Reading a Ubiquitin-like Surface, One Mutation at a Time

What should a small protein do with an arginine that stands on a helix, right beside an exposed strand? That residue gives this site much of its character, and the strand next to it offers a long edge to pair with. The target is a ubiquitin-like domain-containing protein from the snail Biomphalaria, and the sequence used may be one domain of it.

Target sequence: MTQEKEVMDDYDSASNYHEVPGYVPVELILQHSQNGTYSIVRVEFPLTTKVSILKQDMEKRLKIPPERQEWFYKGVVMQPYDTMLHRRVKVDDKIVVKEITATGH

The binder is a minibinder of 65 residues.

Starting binder sequence: GLTLKEVEREIRRILEEFKGIPGPRVEIIRRRKEVELIIRYRDPEYNTRVIWTYFFPLPPSEQLQ

Predicted complex (target, then binder):
């Protein structure tokens, strides 16, 4: 005898969420324009960690020192004190990472 | 574009960077106009999923139809 079944949907207490709490997945786009090669890395960033720290964390993967990384969200440079939360970065939004080179671009 | 030989060399160089990561999943896909290298792993410090995708455009001589 089946006693009680869950009524249709018990997700109401956590509705609208399937992301990891406190993190946002983003796509970092690193362009290698000289030979047409580029890379995209999808990574989950903590929402409240400063971009300056995220650049340090990404140094090993990008092989670019933090001081030579420029991060752009929606075409606007991200400041060292910015966070994903402050800039309202959404799931799977793109952040373009440019390396500061001898040409200054 | 890079020749296939140059792409192979770059893939080996890139994969060397991931030697310290336990159990990465690596996939190499030859498309008609490009090669894709996909590396999936879990970052041990943040316990988060990371997916790297590298795109290598091929010159016309190495593209098929």
């Amino acid at each position: 005898m089946t006693q009680e079944k869950e009524v249709m949907d018990d997700y109401d207490s956590a509705s609208n969420y399937h992301e990891v709490p406190g993190y946002v997945p983003v796509e970092l786009i690193l362009q290698h324009s000289q030979n047409g090669t580029y890379s995209i890395v999808r990574v989950e960033f903590p929402l409240t960690t400063k971009v300056s720290i995220l650049k340090q964390d990404m140094e090993k993967r990008l092989k670019i020192p933090p001081e030579r990384q420029e991060w752009f969200y929606k075409g606007v440079v991200m400041q060292p004190y910015d966070t994903m939360l402050h800039r309202r970065v959404k799931v799977d939004d793109k952040i373009v990472v440019k390396e500061i080179t001898a040409t200054g671009h | 574009g890079l020749t296939l030989k140059e792409v192979e060399r770059e893939i080996r160089r890139i994969l060397e960077e991931f030697k310290g990561i336990p159990g990465p999943r690596v996939e190499i896909i030859r498309r008609r106009k490009e090669v894709e290298l996909i590396i999936r792993y879990r970052d041990p410090e943040y316990n988060t999923r990371v997916i790297w995708t590298y795109f290598f455009p091929l010159p016309p001589s190495e593209q098929l139809q």

The arginine is the target's R61. Around it lie K60, K63 and the acidic D57, and beside it runs the strand from Y38 to E44. The starting binder lays its own strand, I51 to P57, along that strand, with W52 reaching R61 and Y46 meeting D57. Structures and outcomes here are all computed: each verdict comes from a structure prediction model's view of the interface, and no experiment has confirmed any of them. Each design below is compared with the incumbent, the best design so far.

1. Can two strand residues be trimmed at once, with T48S + F55L? In the starting binder, T48 packs against the target's Y23 and E44, while F55 pairs through its backbone with Y38 and covers Y38 and I40. The design ranks worse, and the incumbent stays. The model finds no pose it trusts, so new contacts cannot be read. A likely reason is lost bulk, since both replacements are smaller, but the pair cannot be separated.

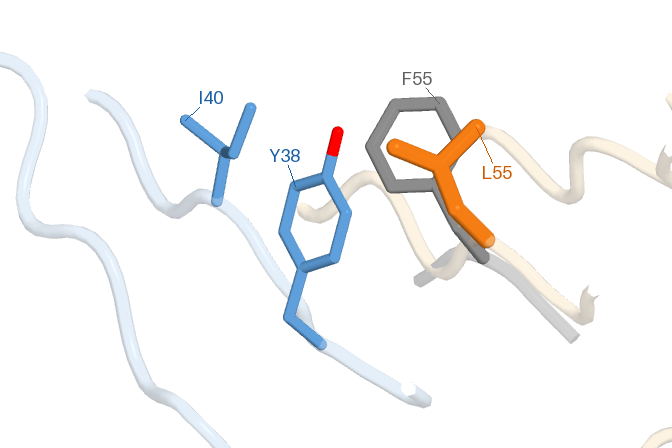
Close-up of F55L with the target's Y38 and I40; the old side chain is gray, the new one orange and the target's residues blue. In every panel, a dashed line is a polar contact in that particular model; some don't hold up in repeat predictions, and the text doesn't count them.

2. What happens when four positions around the edge of the interface change together, as L2I + E17S + D43Q + F56N? L2 packs against the target's N35, E17 comes only loosely near R61 and K63, D43 forms a salt bridge with R61, and F56 lies on T37. This design is predicted to weaken binding, so it is set aside. Its placement is too uncertain to show replacement contacts. Two acids near basic target residues disappear, which may contribute, though no single mutation can be blamed.

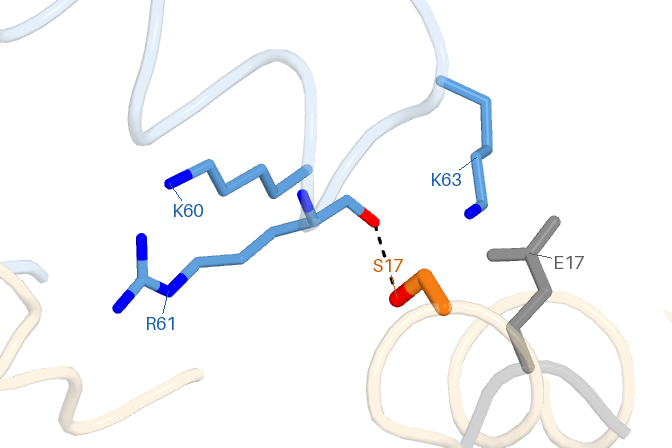
Close-up of E17S with the target's K60, R61 and K63.

3. Does reversing a charge matter where nothing touches the target? E16R tests this on the binder's helix, at a residue with no steady target contact. The mutation is predicted to be neutral, and the incumbent is kept. R16 makes no steady contact either, which probably explains why so large a change in charge leaves so small a mark.

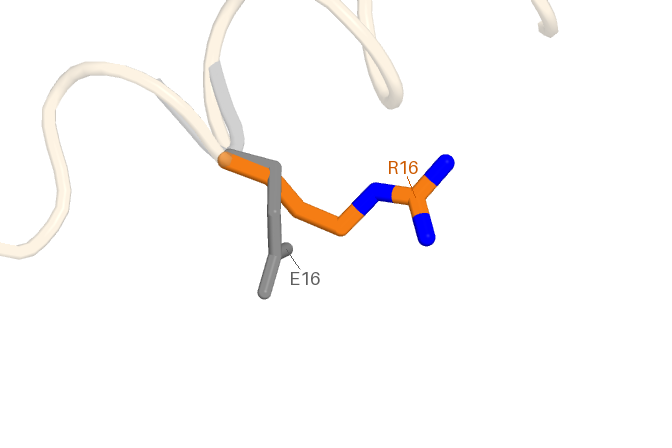
Close-up of E16R, with no target residue close enough to be drawn.

4. Can the middle of the binding strand accept a proline? I51P replaces a residue whose backbone hydrogen-bonds with the backbone of the target's R42. The mutation is computed to be unfavorable, and I51 remains. No dependable pose emerges. The likely reason is that proline lacks the backbone hydrogen that other residues can use in strand pairing.

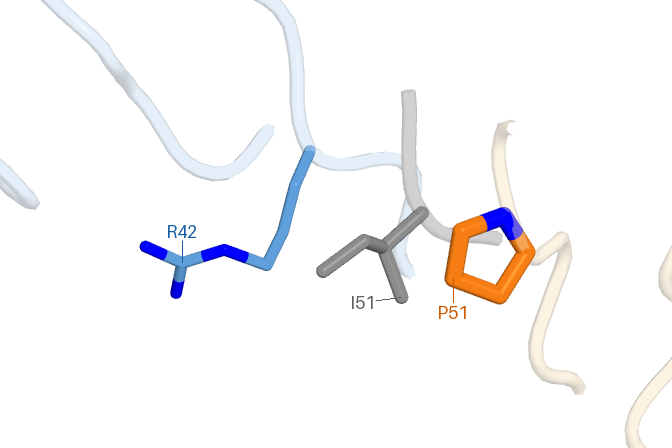
Close-up of I51P with the target's R42.

5. How much does one hydroxyl contribute beside an acid? Y46F removes it from a loop residue that hydrogen-bonds to the target's D57 and packs against it. By the model, the design is about as likely to bind as before, so it is not carried forward. F46 gives up the contacts with D57, but packs on P46 and makes a backbone hydrogen bond to Y23. These new contacts may offset the lost ones.

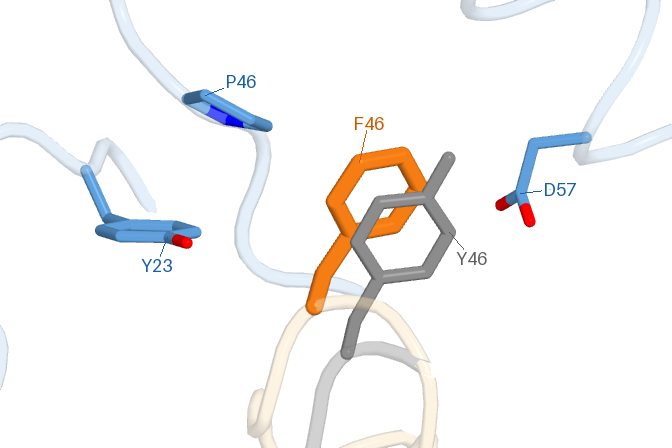
Close-up of Y46F with the target's Y23, P46 and D57.

6. Can the aromatic residues be reshuffled, with L2Y + Y46R + W52Y + Y54W? L2 packs on N35 and Y46 engages D57. W52 spreads over S39, V41, R61 and L62, and Y54 covers S39. The design ranks worse, leaving the incumbent in place. The model does not settle on a convincing arrangement. With four mutations and no readable contacts, the cause stays open.

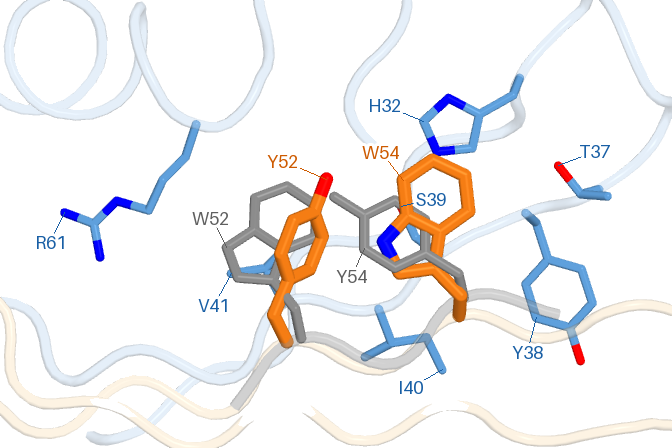
Close-up of W52Y and Y54W with the target's H32, T37, Y38, S39, I40, V41 and R61.

7. Does the tyrosine over S39 need its hydroxyl? Y54F takes it away and keeps the ring, which packs on S39 in the incumbent. This single mutation is predicted to strengthen binding, and F54 is carried forward. It still packs on S39. The hydroxyl had no recorded polar partner on the target, so removing it probably costs little there; the contacts do not show where the gain comes from.

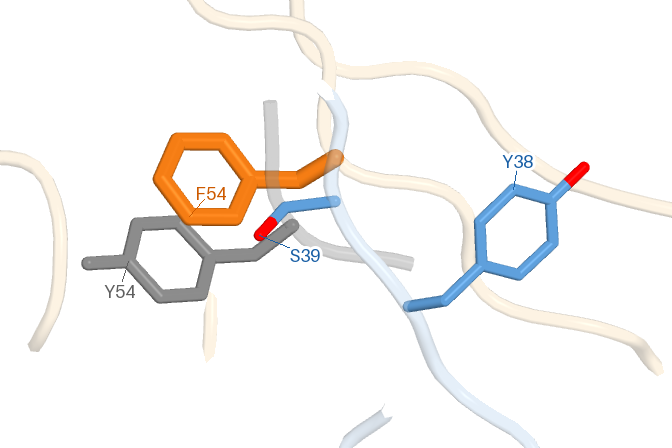
Close-up of Y54F with the target's Y38 and S39.

8. Would a greasier residue help at the neighboring strand position? T53I changes a residue whose backbone pairs with the target's I40. Alone, it is predicted to be deleterious, and T53 is retained. Yet I53 keeps the same backbone pairing, so the listed contacts do not explain the drop.

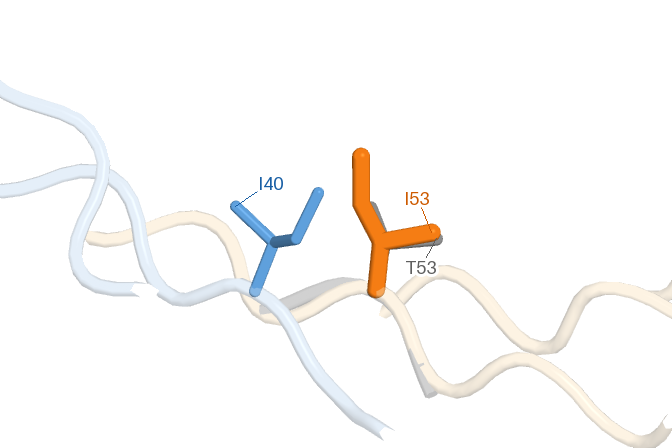
Close-up of T53I with the target's I40.

9. What if that mutation comes with a smaller, more polar ring next door, as W52H + T53I? W52 now packs on the target's L30, S39, V41 and R61, while T53 pairs with I40. The pair is less likely to bind, by the model, and the incumbent survives. H52 touches only V41, and I53 preserves its backbone bond. The reduced coverage by the smaller ring may matter, but T53I is already unfavorable alone, so this design does not judge W52H.

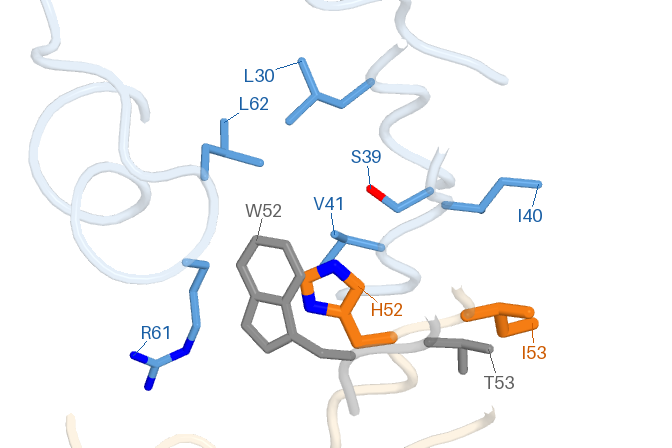
Close-up of W52H and T53I with the target's L30, S39, I40, V41, R61 and L62.

10. And if the histidine arrives without the isoleucine, as E17N + W52H? E17 packs on the target's K63, and W52 has the same broad contacts as before. Now the design ranks better, and both mutations are carried forward. N17 still packs on K63, while H52 hydrogen-bonds to S39 and packs on V41. Elsewhere, the binder's P57 no longer packs on T37. The polar contact with S39 may help compensate for the lost tryptophan surface, though the two mutations share the credit.

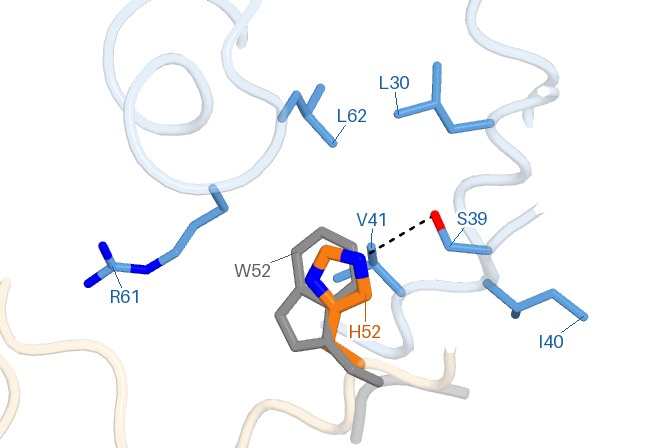
Close-up of W52H with the target's L30, S39, I40, V41, R61 and L62.

11. Is there room for more aromatic character, with N17W + F55Y? N17 packs on K63; F55 covers Y38 and I40 and pairs with the backbone of Y38. The result is predicted to be neutral, and the incumbent stands. Both replacements reproduce the listed contacts of the residues they replace, which fits the lack of change.

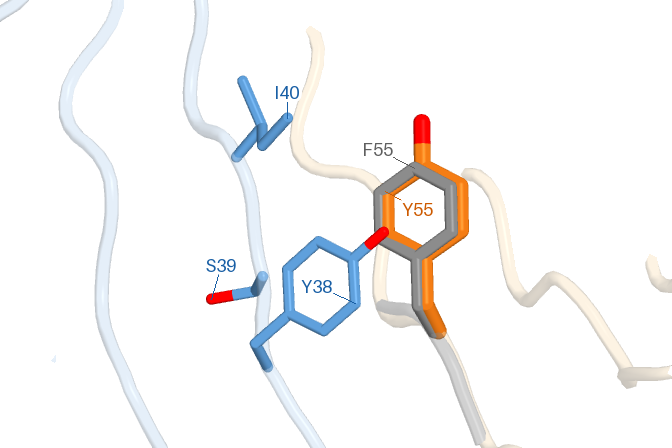
Close-up of F55Y with the target's Y38, S39 and I40.

12. Can charges be matched across the site, with G20D + Y46R + I51E + T53I? G20 has no steady target contact. Y46 hydrogen-bonds to D57 and packs on Y23, P46 and D57, while I51 and T53 pair with R42 and I40. The group is computed to be favorable, and all four mutations are carried forward. D20 forms a salt bridge with R61, R46 with D57, and E51 with R42; both strand pairings persist. The binder's R25 and R40 also reach the target's Y11, and R25 bridges D12, while H52 loses its hydrogen bond to S39. The opposite charges offer a plausible reason, but no mutation is isolated, and T53I is unfavorable alone in an earlier background.

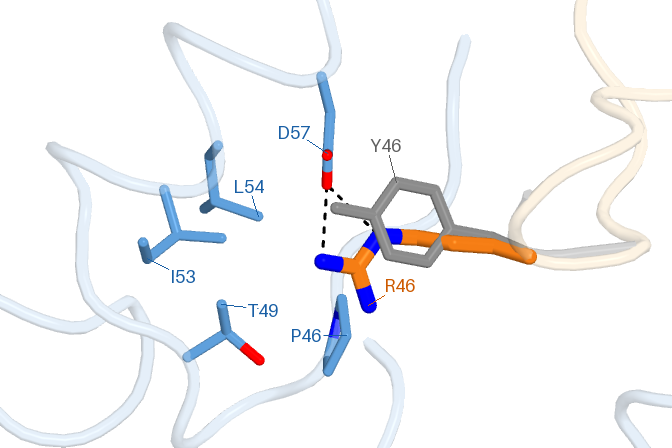
Close-up of Y46R with the target's P46, T49, I53, L54 and D57.

13. What of an acid that still faces an acid? E45K reverses the charge of a binder loop residue close to the target's D57. This mutation is predicted to be beneficial, and K45 joins the incumbent. It forms a salt bridge with D57, replacing like charges with opposite ones, the probable source of the gain. Some contacts fade elsewhere: the binder's R25 leaves Y11, and its R42 and R49 leave A14.

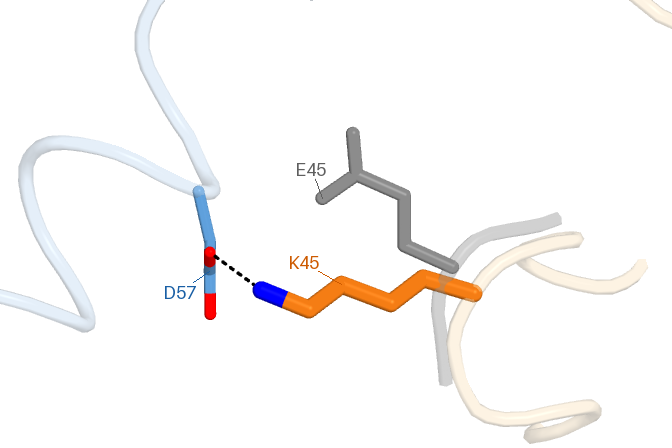
Close-up of E45K with the target's D57.

14. Does the new arrangement tolerate substitutes, with K45R + E51R + I53V + F54W? K45 bridges D57, E51 bridges and pairs with R42, I53 pairs with I40, and F54 packs on S39. The design is predicted to weaken binding by a large margin and is dropped. The pose shifts. R45 merely approaches K60, and R51 keeps only loose proximity to I40, V41 and R42. V53 and W54 retain their contacts, but N17, F18 and D20 lose theirs with R61. Placing R51 near the target's R42 may contribute through like charge, though the four mutations cannot be untangled.

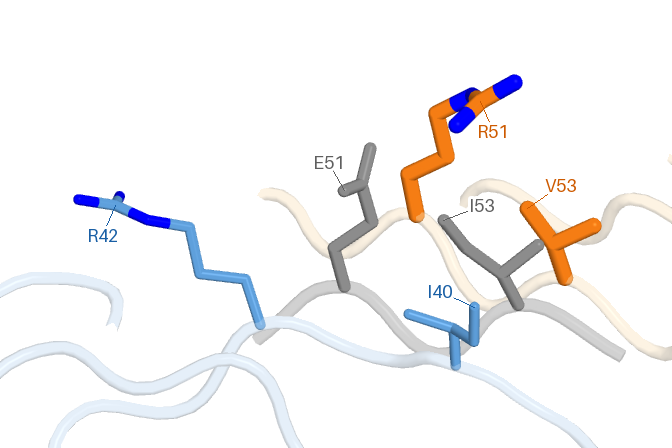
Close-up of E51R and I53V with the target's I40 and R42.

15. Is proline any easier to accommodate at the strand's other end? R49P replaces a residue that lies loosely near the target's R42, V43 and E44. It ranks far worse, so R49 stays. P49 does pack on E44, yet that contact does not rescue the score. Losing a positive charge near acidic E44 is one plausible reason.

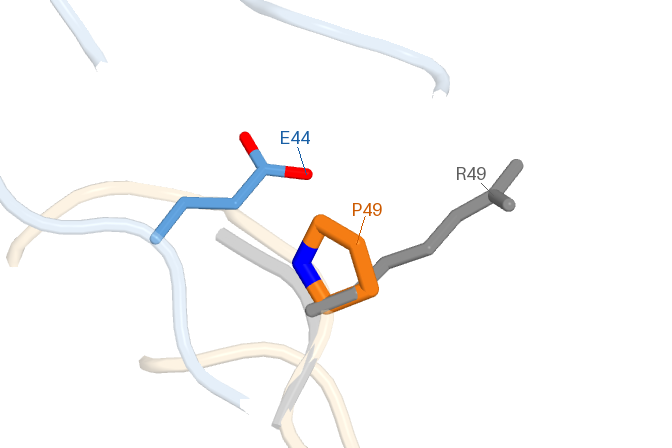
Close-up of R49P with the target's E44.

16. Finally, can the strand face become smaller and more polar, with Y41D + E51A + F54D + F56N? Y41 sits at the fringe of R61, E51 bridges and pairs with R42, F54 packs on S39, and F56 on T37. The design is far less likely to bind, by the model, and the incumbent remains. No reliable pose is left to inspect. Removing two aromatic rings and a matched charge probably hurts, but their shares are unknown.

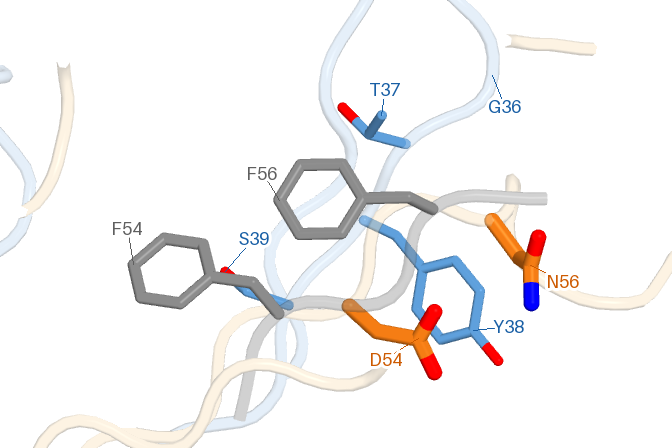
Close-up of F54D and F56N with the target's G36, T37, Y38 and S39.

The overall best is therefore the design that gained E45K, and it ranks far better than the starting binder. It carries E17N, G20D, E45K, Y46R, I51E, W52H, T53I and Y54F.

Final binder sequence: GLTLKEVEREIRRILENFKDIPGPRVEIIRRRKEVELIIRYRDPKRNTRVEHIFFFPLPPSEQLQ

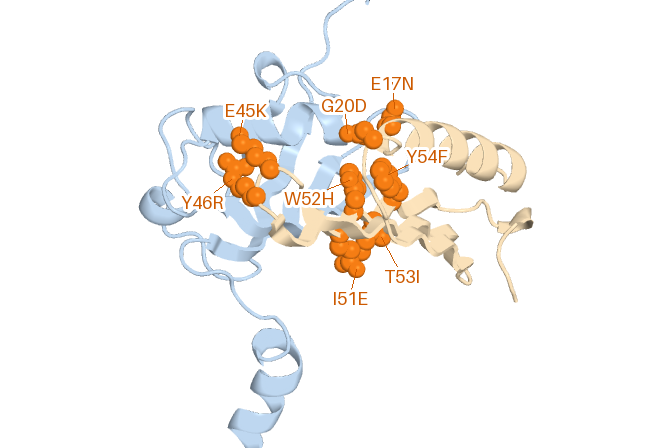
The whole final complex, with the target pale blue, the binder pale orange, and the side chains that differ from the start shown as orange spheres.

What does this target want from a binder? The predictions favor a strand laid along Y38 to R42, with binder positions 51, 53 and 55 supplying the backbone pairing. Aromatic side chains suit positions 54, 55 and 56, over S39, Y38 with I40, and T37. At 54, phenylalanine has the clearest support, because Y54F improves the score alone; tryptophan and aspartate appear there only in losing groups. At 55, tyrosine looks tolerable.

Charge should oppose charge. Lysine at 45 facing D57 is the best-supported case, since it is tested alone. Acids at 20 and 51, facing R61 and R42, and arginine at 46, facing D57, look promising, but their evidence comes from one combined design. Histidine at 52 is favored alongside asparagine at 17, not proven on its own. Isoleucine at 53 depends on its surroundings or its companions: it is unfavorable alone, yet present in the best design.

What should be avoided? Proline at 49 or 51 is predicted to be harmful, each time as a single mutation. Trading the aromatic residues at 54 and 56 for small polar or acidic ones looks risky, as does placing arginine at 51 opposite R42, though those warnings come from grouped mutations. Position 16, which touches nothing, offers little to gain or lose.